Nanobody substitutions against a Bacteroidota DUF433 domain-containing protein

Target, a DUF433 domain-containing protein from Bacteroidota (possibly one domain of it): MTAKELINIDPELMGGTPVFRGTRVPVQSLMDHLEGNIPIEEFLDDFPSVSKEQAVALLETALASIIKEAAL

Starting nanobody (VHH): QVQLVESGGGMVQPGGSLRLSCAASGFTFGRKDMSWVRRAPGKGPEWVSVISARDGSTSYADSVEGRFTISRDNAKNTLYLQMNSLKPEDTALYYCARLRPEPGSGPAYWGQGTQVTVSS

Folding the sequences together gives this model.
Amino acid sequence: MTAKELINIDPELMGGTPVFRGTRVPVQSLMDHLEGNIPIEEFLDDFPSVSKEQAVALLETALASIIKEAAL
Amino acid sequence: QVQLVESGGGMVQPGGSLRLSCAASGFTFGRKDMSWVRRAPGKGPEWVSVISARDGSTSYADSVEGRFTISRDNAKNTLYLQMNSLKPEDTALYYCARLRPEPGSGPAYWGQGTQVTVSS
Repeated sequence: MTAKELINIDPELMGGTPVFRGTRVPVQSLMDHLEGNIPIEEFLDDFPSVSKEQAVALLETALASIIKEAAL
Repeated sequence: QVQLVESGGGMVQPGGSLRLSCAASGFTFGRKDMSWVRRAPGKGPEWVSVISARDGSTSYADSVEGRFTISRDNAKNTLYLQMNSLKPEDTALYYCARLRPEPGSGPAYWGQGTQVTVSS
């Protein structure tokens, strides 16, 4: 999945805060939960508009992007 | 699995007091906003009180403010409602509720409720 398929950045929506596409849930919220030792399943339960597929795809895409950058 | 188990209800005379408890399990209790909601006979749910996980701030419905106190003990995964100066109109089934972080999304989970009956 591309970044545009996963993330929406719209000035009219939460002041341009990056959110999971199709939701009002900031992508940073996933990172904050994981950093706070909250399991991903509990995060998904708190934010039912975010699918497991979206959350996992964000992490996979971010990792792939970092790996590609490191190979340059 | 998420579980919320309310207790401490009972019969009490007007002017009396009760302390409700809600035992929580299956989630990170200290990270969730929690609420008490009540349902009087033949009526819909009425919001009673909420306590914030972030800073512990509390709010109350006008009908109970000054008489009821919500509190939590994160070490015991327990929510409380101290009810003082009880009135017959406080008669209801009281539910403990776990809220979602999104404003206005309503409770995510409810317990089975504990009955409070205020009568002479």

The site centred on three acidic helix residues of the target, Glu42, Asp45 and Asp46, with nonpolar surface from Ile38, Phe47 and Pro48 in nearby loops. Residues are numbered sequentially along each chain, not by an antibody scheme. All structures were predicted, and every outcome was computed from them rather than measured.

In the starting nanobody's CDR1, Thr28 hydrogen bonded to target Glu42, Arg31 lay against target Ile38, and Lys32 formed salt bridges with target Glu42 and Asp46. In CDR3, Arg98 paired with both target aspartates, Arg100 and Tyr109 hydrogen bonded to target Asp45, and Pro101 and Glu102 rested on target Phe47.

Trial 1, Arg31Tyr/Ser52Lys/Pro101Met/Ala108His, was predicted to be neutral, and the starting design remained the running best. Tyr31 and Met101 kept the old contacts and both reached target His33, His108 hydrogen bonded to target Asp45, and Lys52 in CDR2 found no steady partner. Binder Glu102 also gained contacts with target Val25, Asp46 and Pro48. The contacts did not explain why this larger interface brought no advantage.

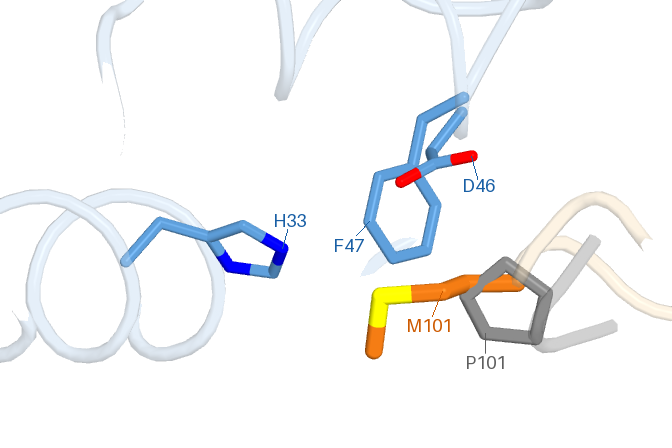
Pro101Met, with the old side chain in gray, the new one in orange, and target His33, Asp46 and Phe47 in blue. Dashes in these pictures mark polar contacts in a single prediction; only those that persist from model to model count as bonds in the text.

In trial 2, Arg100Trp was predicted to weaken binding greatly. The arginine had hydrogen bonded to the backbone of target Asp45 and lain against Asp46 and Pro48, whereas the variant could not be placed reliably on the target. A rigid, uncharged indole was probably a poor replacement for a flexible cation on this acidic surface.

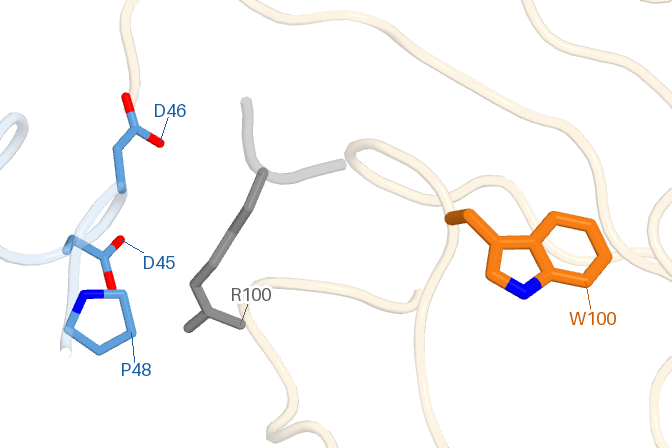
Arg100Trp laid onto the earlier design's pose, with target Asp45, Asp46 and Pro48.

Trial 3 introduced Pro101Trp, and predicted affinity was lower. Proline had sat against target Asp46 and Phe47, and with tryptophan the binding geometry became uncertain. An aromatic ring can pair well with phenylalanine, but this one may have been too large for the space.

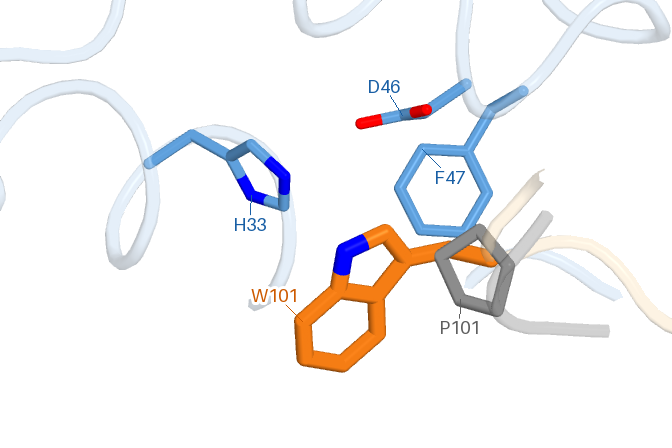
Pro101Trp beside target His33, Asp46 and Phe47.

Phe27Leu/Thr28Asn/Arg100Gln/Glu102Lys, in trial 4, gave a far poorer predicted binder. No dependable model of the complex emerged. The substitutions altered the threonine that bonded to target Glu42 and its neighbour, removed the positive charge beside target Asp45, and reversed the charge next to target Phe47. Their separate costs could not be told apart.

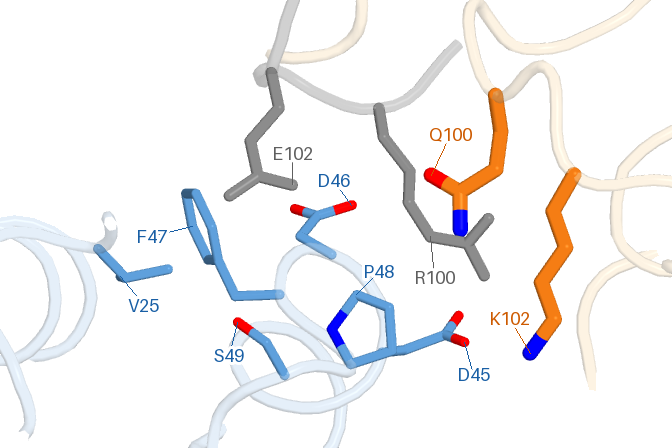
Arg100Gln and Glu102Lys overlaid on the earlier pose, with target Val25, Asp45, Asp46, Phe47, Pro48 and Ser49.

With Phe27Asp/Arg98His/Arg100Asn/Pro101Tyr in trial 5, the modelled interface deteriorated sharply. Two arginines that had engaged target Asp45 and Asp46 were gone, and a carboxylate replaced a ring that had only grazed target Glu42. A poorer charge match was a plausible cause, although the placement was too uncertain to reveal new contacts.

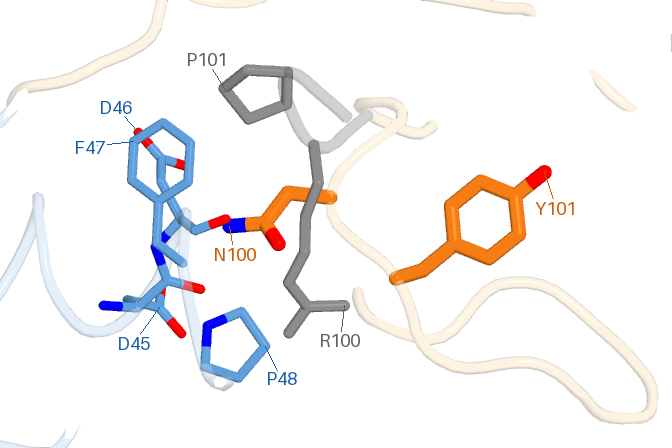
Arg100Asn and Pro101Tyr superimposed on the earlier pose, with target Asp45, Asp46, Phe47 and Pro48.

Trial 6 combined Thr28Glu/Lys32Pro/Arg98Ala/Pro101Asn and was predicted to be strongly deleterious. The nanobody lost both side chains that had formed salt bridges with the target's acidic helix, and it had no well-defined position. A new negative charge near target Glu42 and a proline constraining CDR1 may have added to the damage.

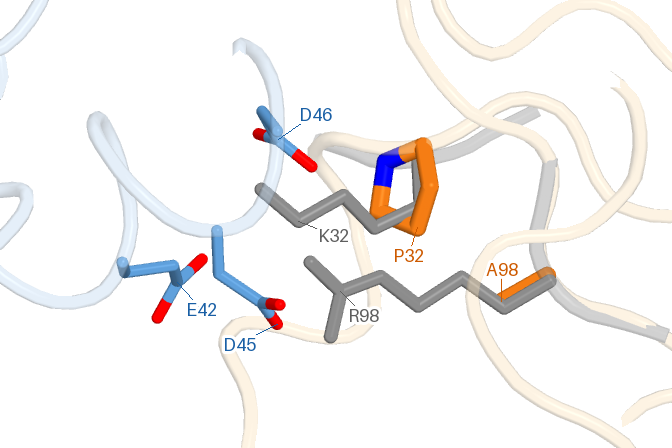
Lys32Pro and Arg98Ala laid onto the earlier pose, with target Glu42, Asp45 and Asp46.

Pro101Tyr alone, in trial 7, was predicted to weaken binding. Proline's contacts with target Asp46 and Phe47 gave way to an unreliable model, as they had with tryptophan. Together the two results suggested that large aromatic side chains fitted this position badly.

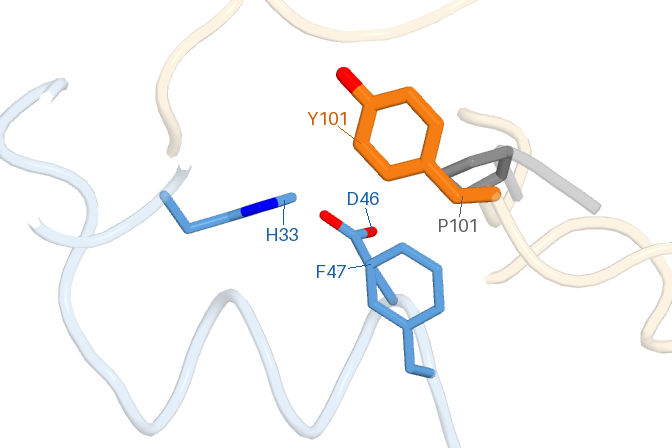
Pro101Tyr near target His33, Asp46 and Phe47.

Trial 8, Phe27Lys/Thr28Tyr/Pro101Phe/Tyr109Arg, produced a poorer predicted binder. It replaced the side chains of Thr28 and Tyr109, which had hydrogen bonded to target Glu42 and Asp45, and put another aromatic ring at binder position 101. New contacts could not be assigned with confidence. Adding two positive charges against an acidic site was not enough to make this combination favorable.

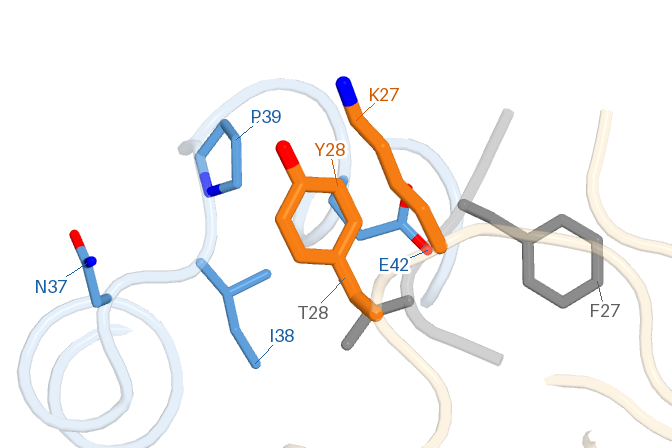
Thr28Tyr and Phe27Lys with target Asn37, Ile38, Pro39 and Glu42.

In trial 9, Pro101Ile was predicted to strengthen binding greatly, and the variant became the running best. Isoleucine kept the packing against target Asp46 and Phe47 and added a backbone-to-backbone hydrogen bond with Asp46. Next door, binder Glu102 gained its own backbone bond to target Asp46 and settled against target Val25 and Pro48.

Unlike proline, isoleucine has a backbone NH to donate, and its compact, branched side chain may have let the loop lie close to the target. Removing proline could not be the whole explanation, since tryptophan and tyrosine did that too. Nor were the Glu102 contacts a guarantee, as they had also appeared in trial 1.

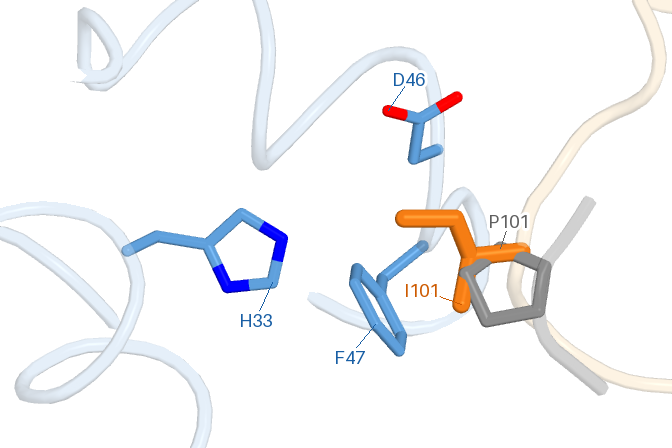
Pro101Ile with target His33, Asp46 and Phe47.

Trial 10 added Arg98Lys to the Ile101 design; predicted affinity was about the same, and the substitution was not kept. In this background the arginine formed a salt bridge only with target Asp46, and lysine preserved it, so either cation appeared to serve. Binder Arg100 gained a salt bridge with target Asp45, to no evident benefit.

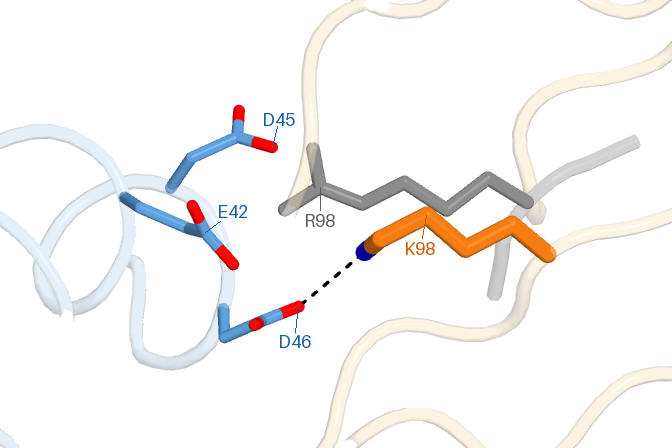
Arg98Lys beside target Glu42, Asp45 and Asp46.

Arg98Gln/Arg100Gly/Ile101Pro/Tyr109Met, in trial 11, made the modelled interface deteriorate severely. All four CDR3 positions had contacted target Asp45 or Asp46, and the variant had no convincing binding mode. Restoring proline presumably gave up the gain of trial 9, while the cost of losing two charges and a hydroxyl could not be separated from it.

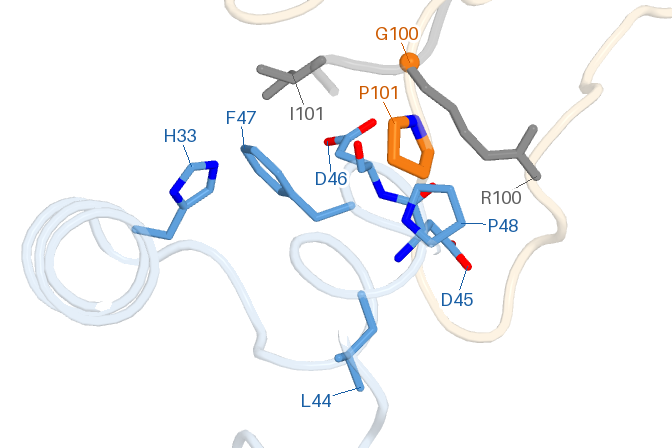
Ile101Pro and Arg100Gly overlaid on the earlier pose, with target His33, Leu44, Asp45, Asp46, Phe47 and Pro48.

Trial 12, Arg54Lys, was predicted to be neutral and was not carried forward. Neither side chain at this CDR2 position made lasting contact with the target, and the charge was unchanged.

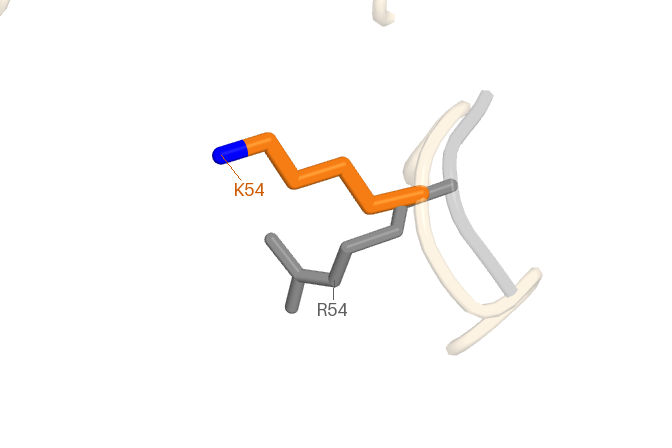
Arg54Lys, with no target residue close enough to be drawn.

Gly30Ser in trial 13 left predicted affinity essentially unchanged, so the running best stood. Although this position lay between contacting residues of CDR1, neither glycine nor serine engaged the target steadily.

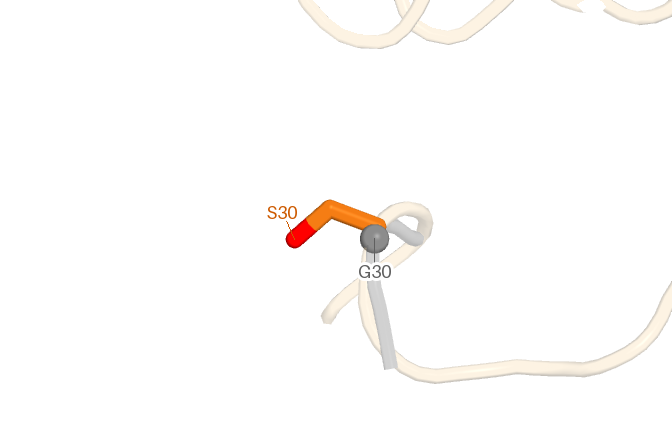
Gly30Ser, with no target residue within drawing range.

In trial 14, Lys32Glu was predicted to be highly deleterious. The lysine had lain against target Glu42 and Asp46 and formed salt bridges with both, whereas the variant could not be positioned with confidence. A carboxylate facing two others probably turned attraction into repulsion.

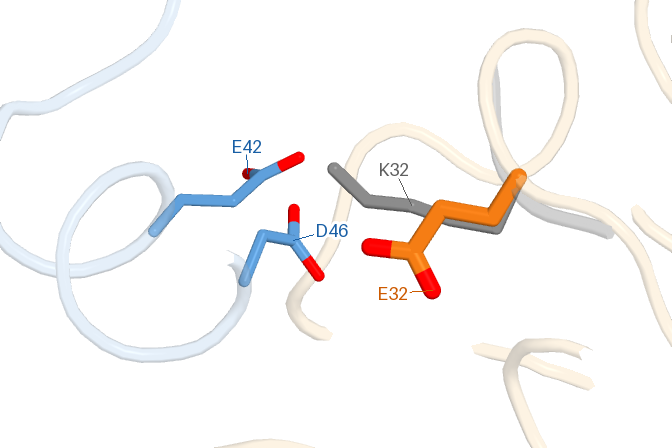
Lys32Glu superimposed on the earlier pose, with target Glu42 and Asp46.

Trial 15, Gly30Ser/Ala53Gly/Arg98Lys/Leu99His, gave a better predicted binder, and all four substitutions joined Ile101 in the running best. Binder positions 30 and 53 still had no steady contact, Lys98 kept the salt bridge with target Asp46, and His99 only brushed that residue, as leucine had. Binder Arg100 gained a salt bridge with target Asp45, while binder Lys32 and Ser105 lost their packing against target Glu42 and Pro48, respectively.

These contacts did not account for the gain. Gly30Ser and Arg98Lys had each been neutral alone, the latter with the same new salt bridge. Ala53Gly, Leu99His or the combination may have adjusted the loops, but no single substitution could be credited.

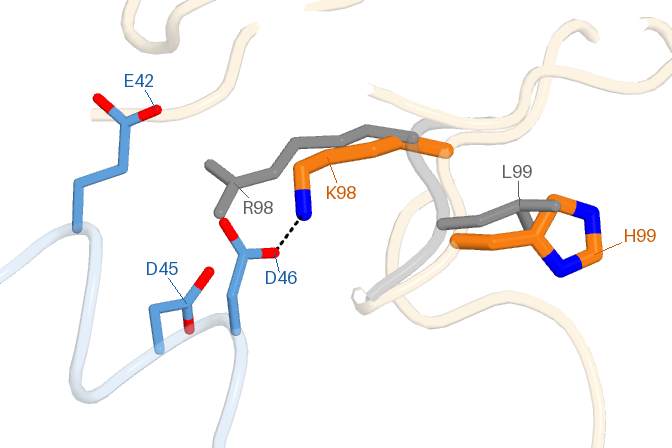
Arg98Lys and Leu99His near target Glu42, Asp45 and Asp46.

With Glu102His in trial 16, predicted affinity was far lower. In the running best, the glutamate nestled against target Val25, Phe47 and Pro48, shared a backbone hydrogen bond with Asp46, and hydrogen bonded to both the backbone and side chain of Ser49. The histidine variant yielded no trustworthy complex. A carboxylate can accept several hydrogen bonds at once, an arrangement that an imidazole ring probably could not reproduce.

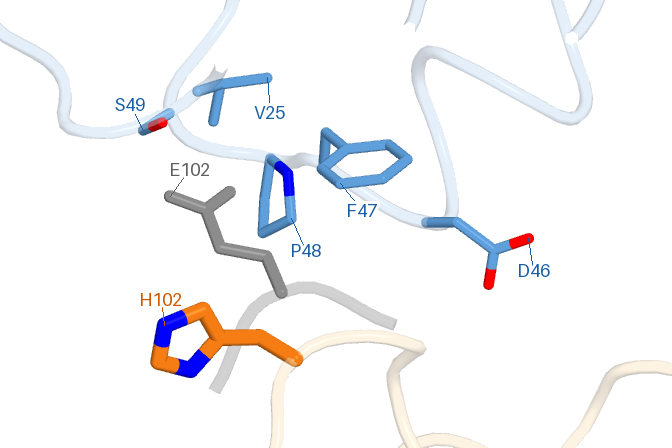
Glu102His laid onto the earlier pose, with target Val25, Asp46, Phe47, Pro48 and Ser49.

Trial 17, His99Lys, was predicted to make little difference to binding and was not kept. Like histidine, lysine only skimmed target Asp46, so the added charge formed no salt bridge. Binder Ser105 regained its contact with target Pro48, and binder Lys32 lost its packing against target Asp46.

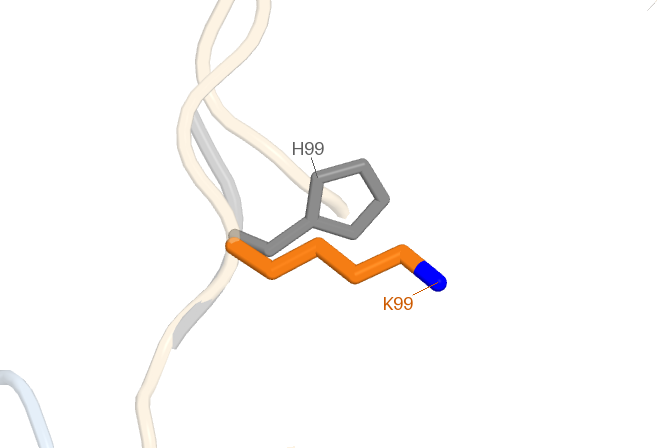
His99Lys, with no target residue near enough to be shown.

The best design overall came from trial 15 and carried Gly30Ser/Ala53Gly/Arg98Lys/Leu99His/Pro101Ile. It was a far better predicted binder than the start, with an interface modelled at moderate confidence.

Final nanobody: QVQLVESGGGMVQPGGSLRLSCAASGFTFSRKDMSWVRRAPGKGPEWVSVISGRDGSTSYADSVEGRFTISRDNAKNTLYLQMNSLKPEDTALYYCAKHRIEPGSGPAYWGQGTQVTVSS

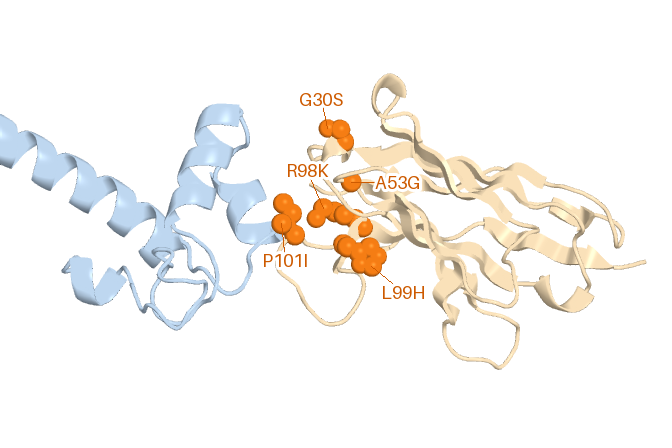
The whole final complex, with the target in pale blue, the binder in pale orange and the side chains that differ from the start as orange spheres.

The predictions favored a binder that met target Glu42, Asp45 and Asp46 with well-placed positive charges: lysine at 32, lysine or arginine at 98, and arginine at 100. At binder position 101 they favored isoleucine, which combined nonpolar packing on target Phe47 with a backbone bond to target Asp46. At 102 they favored glutamate, which bonded to target Ser49 despite the acidity of the wider site. Binder Thr28 and Tyr109 supplied further hydrogen bonds and Arg31 covered target Ile38, although none of these was changed alone.

The predictions disfavored large aromatic residues at binder positions 100 and 101, proline at 101, a negative charge at 32, histidine at 102, and combinations that stripped away several polar contacts with the acidic helix. The single substitutions tried at positions 30, 54 and 99, which had little or no target contact, were tolerated but brought no predicted gain.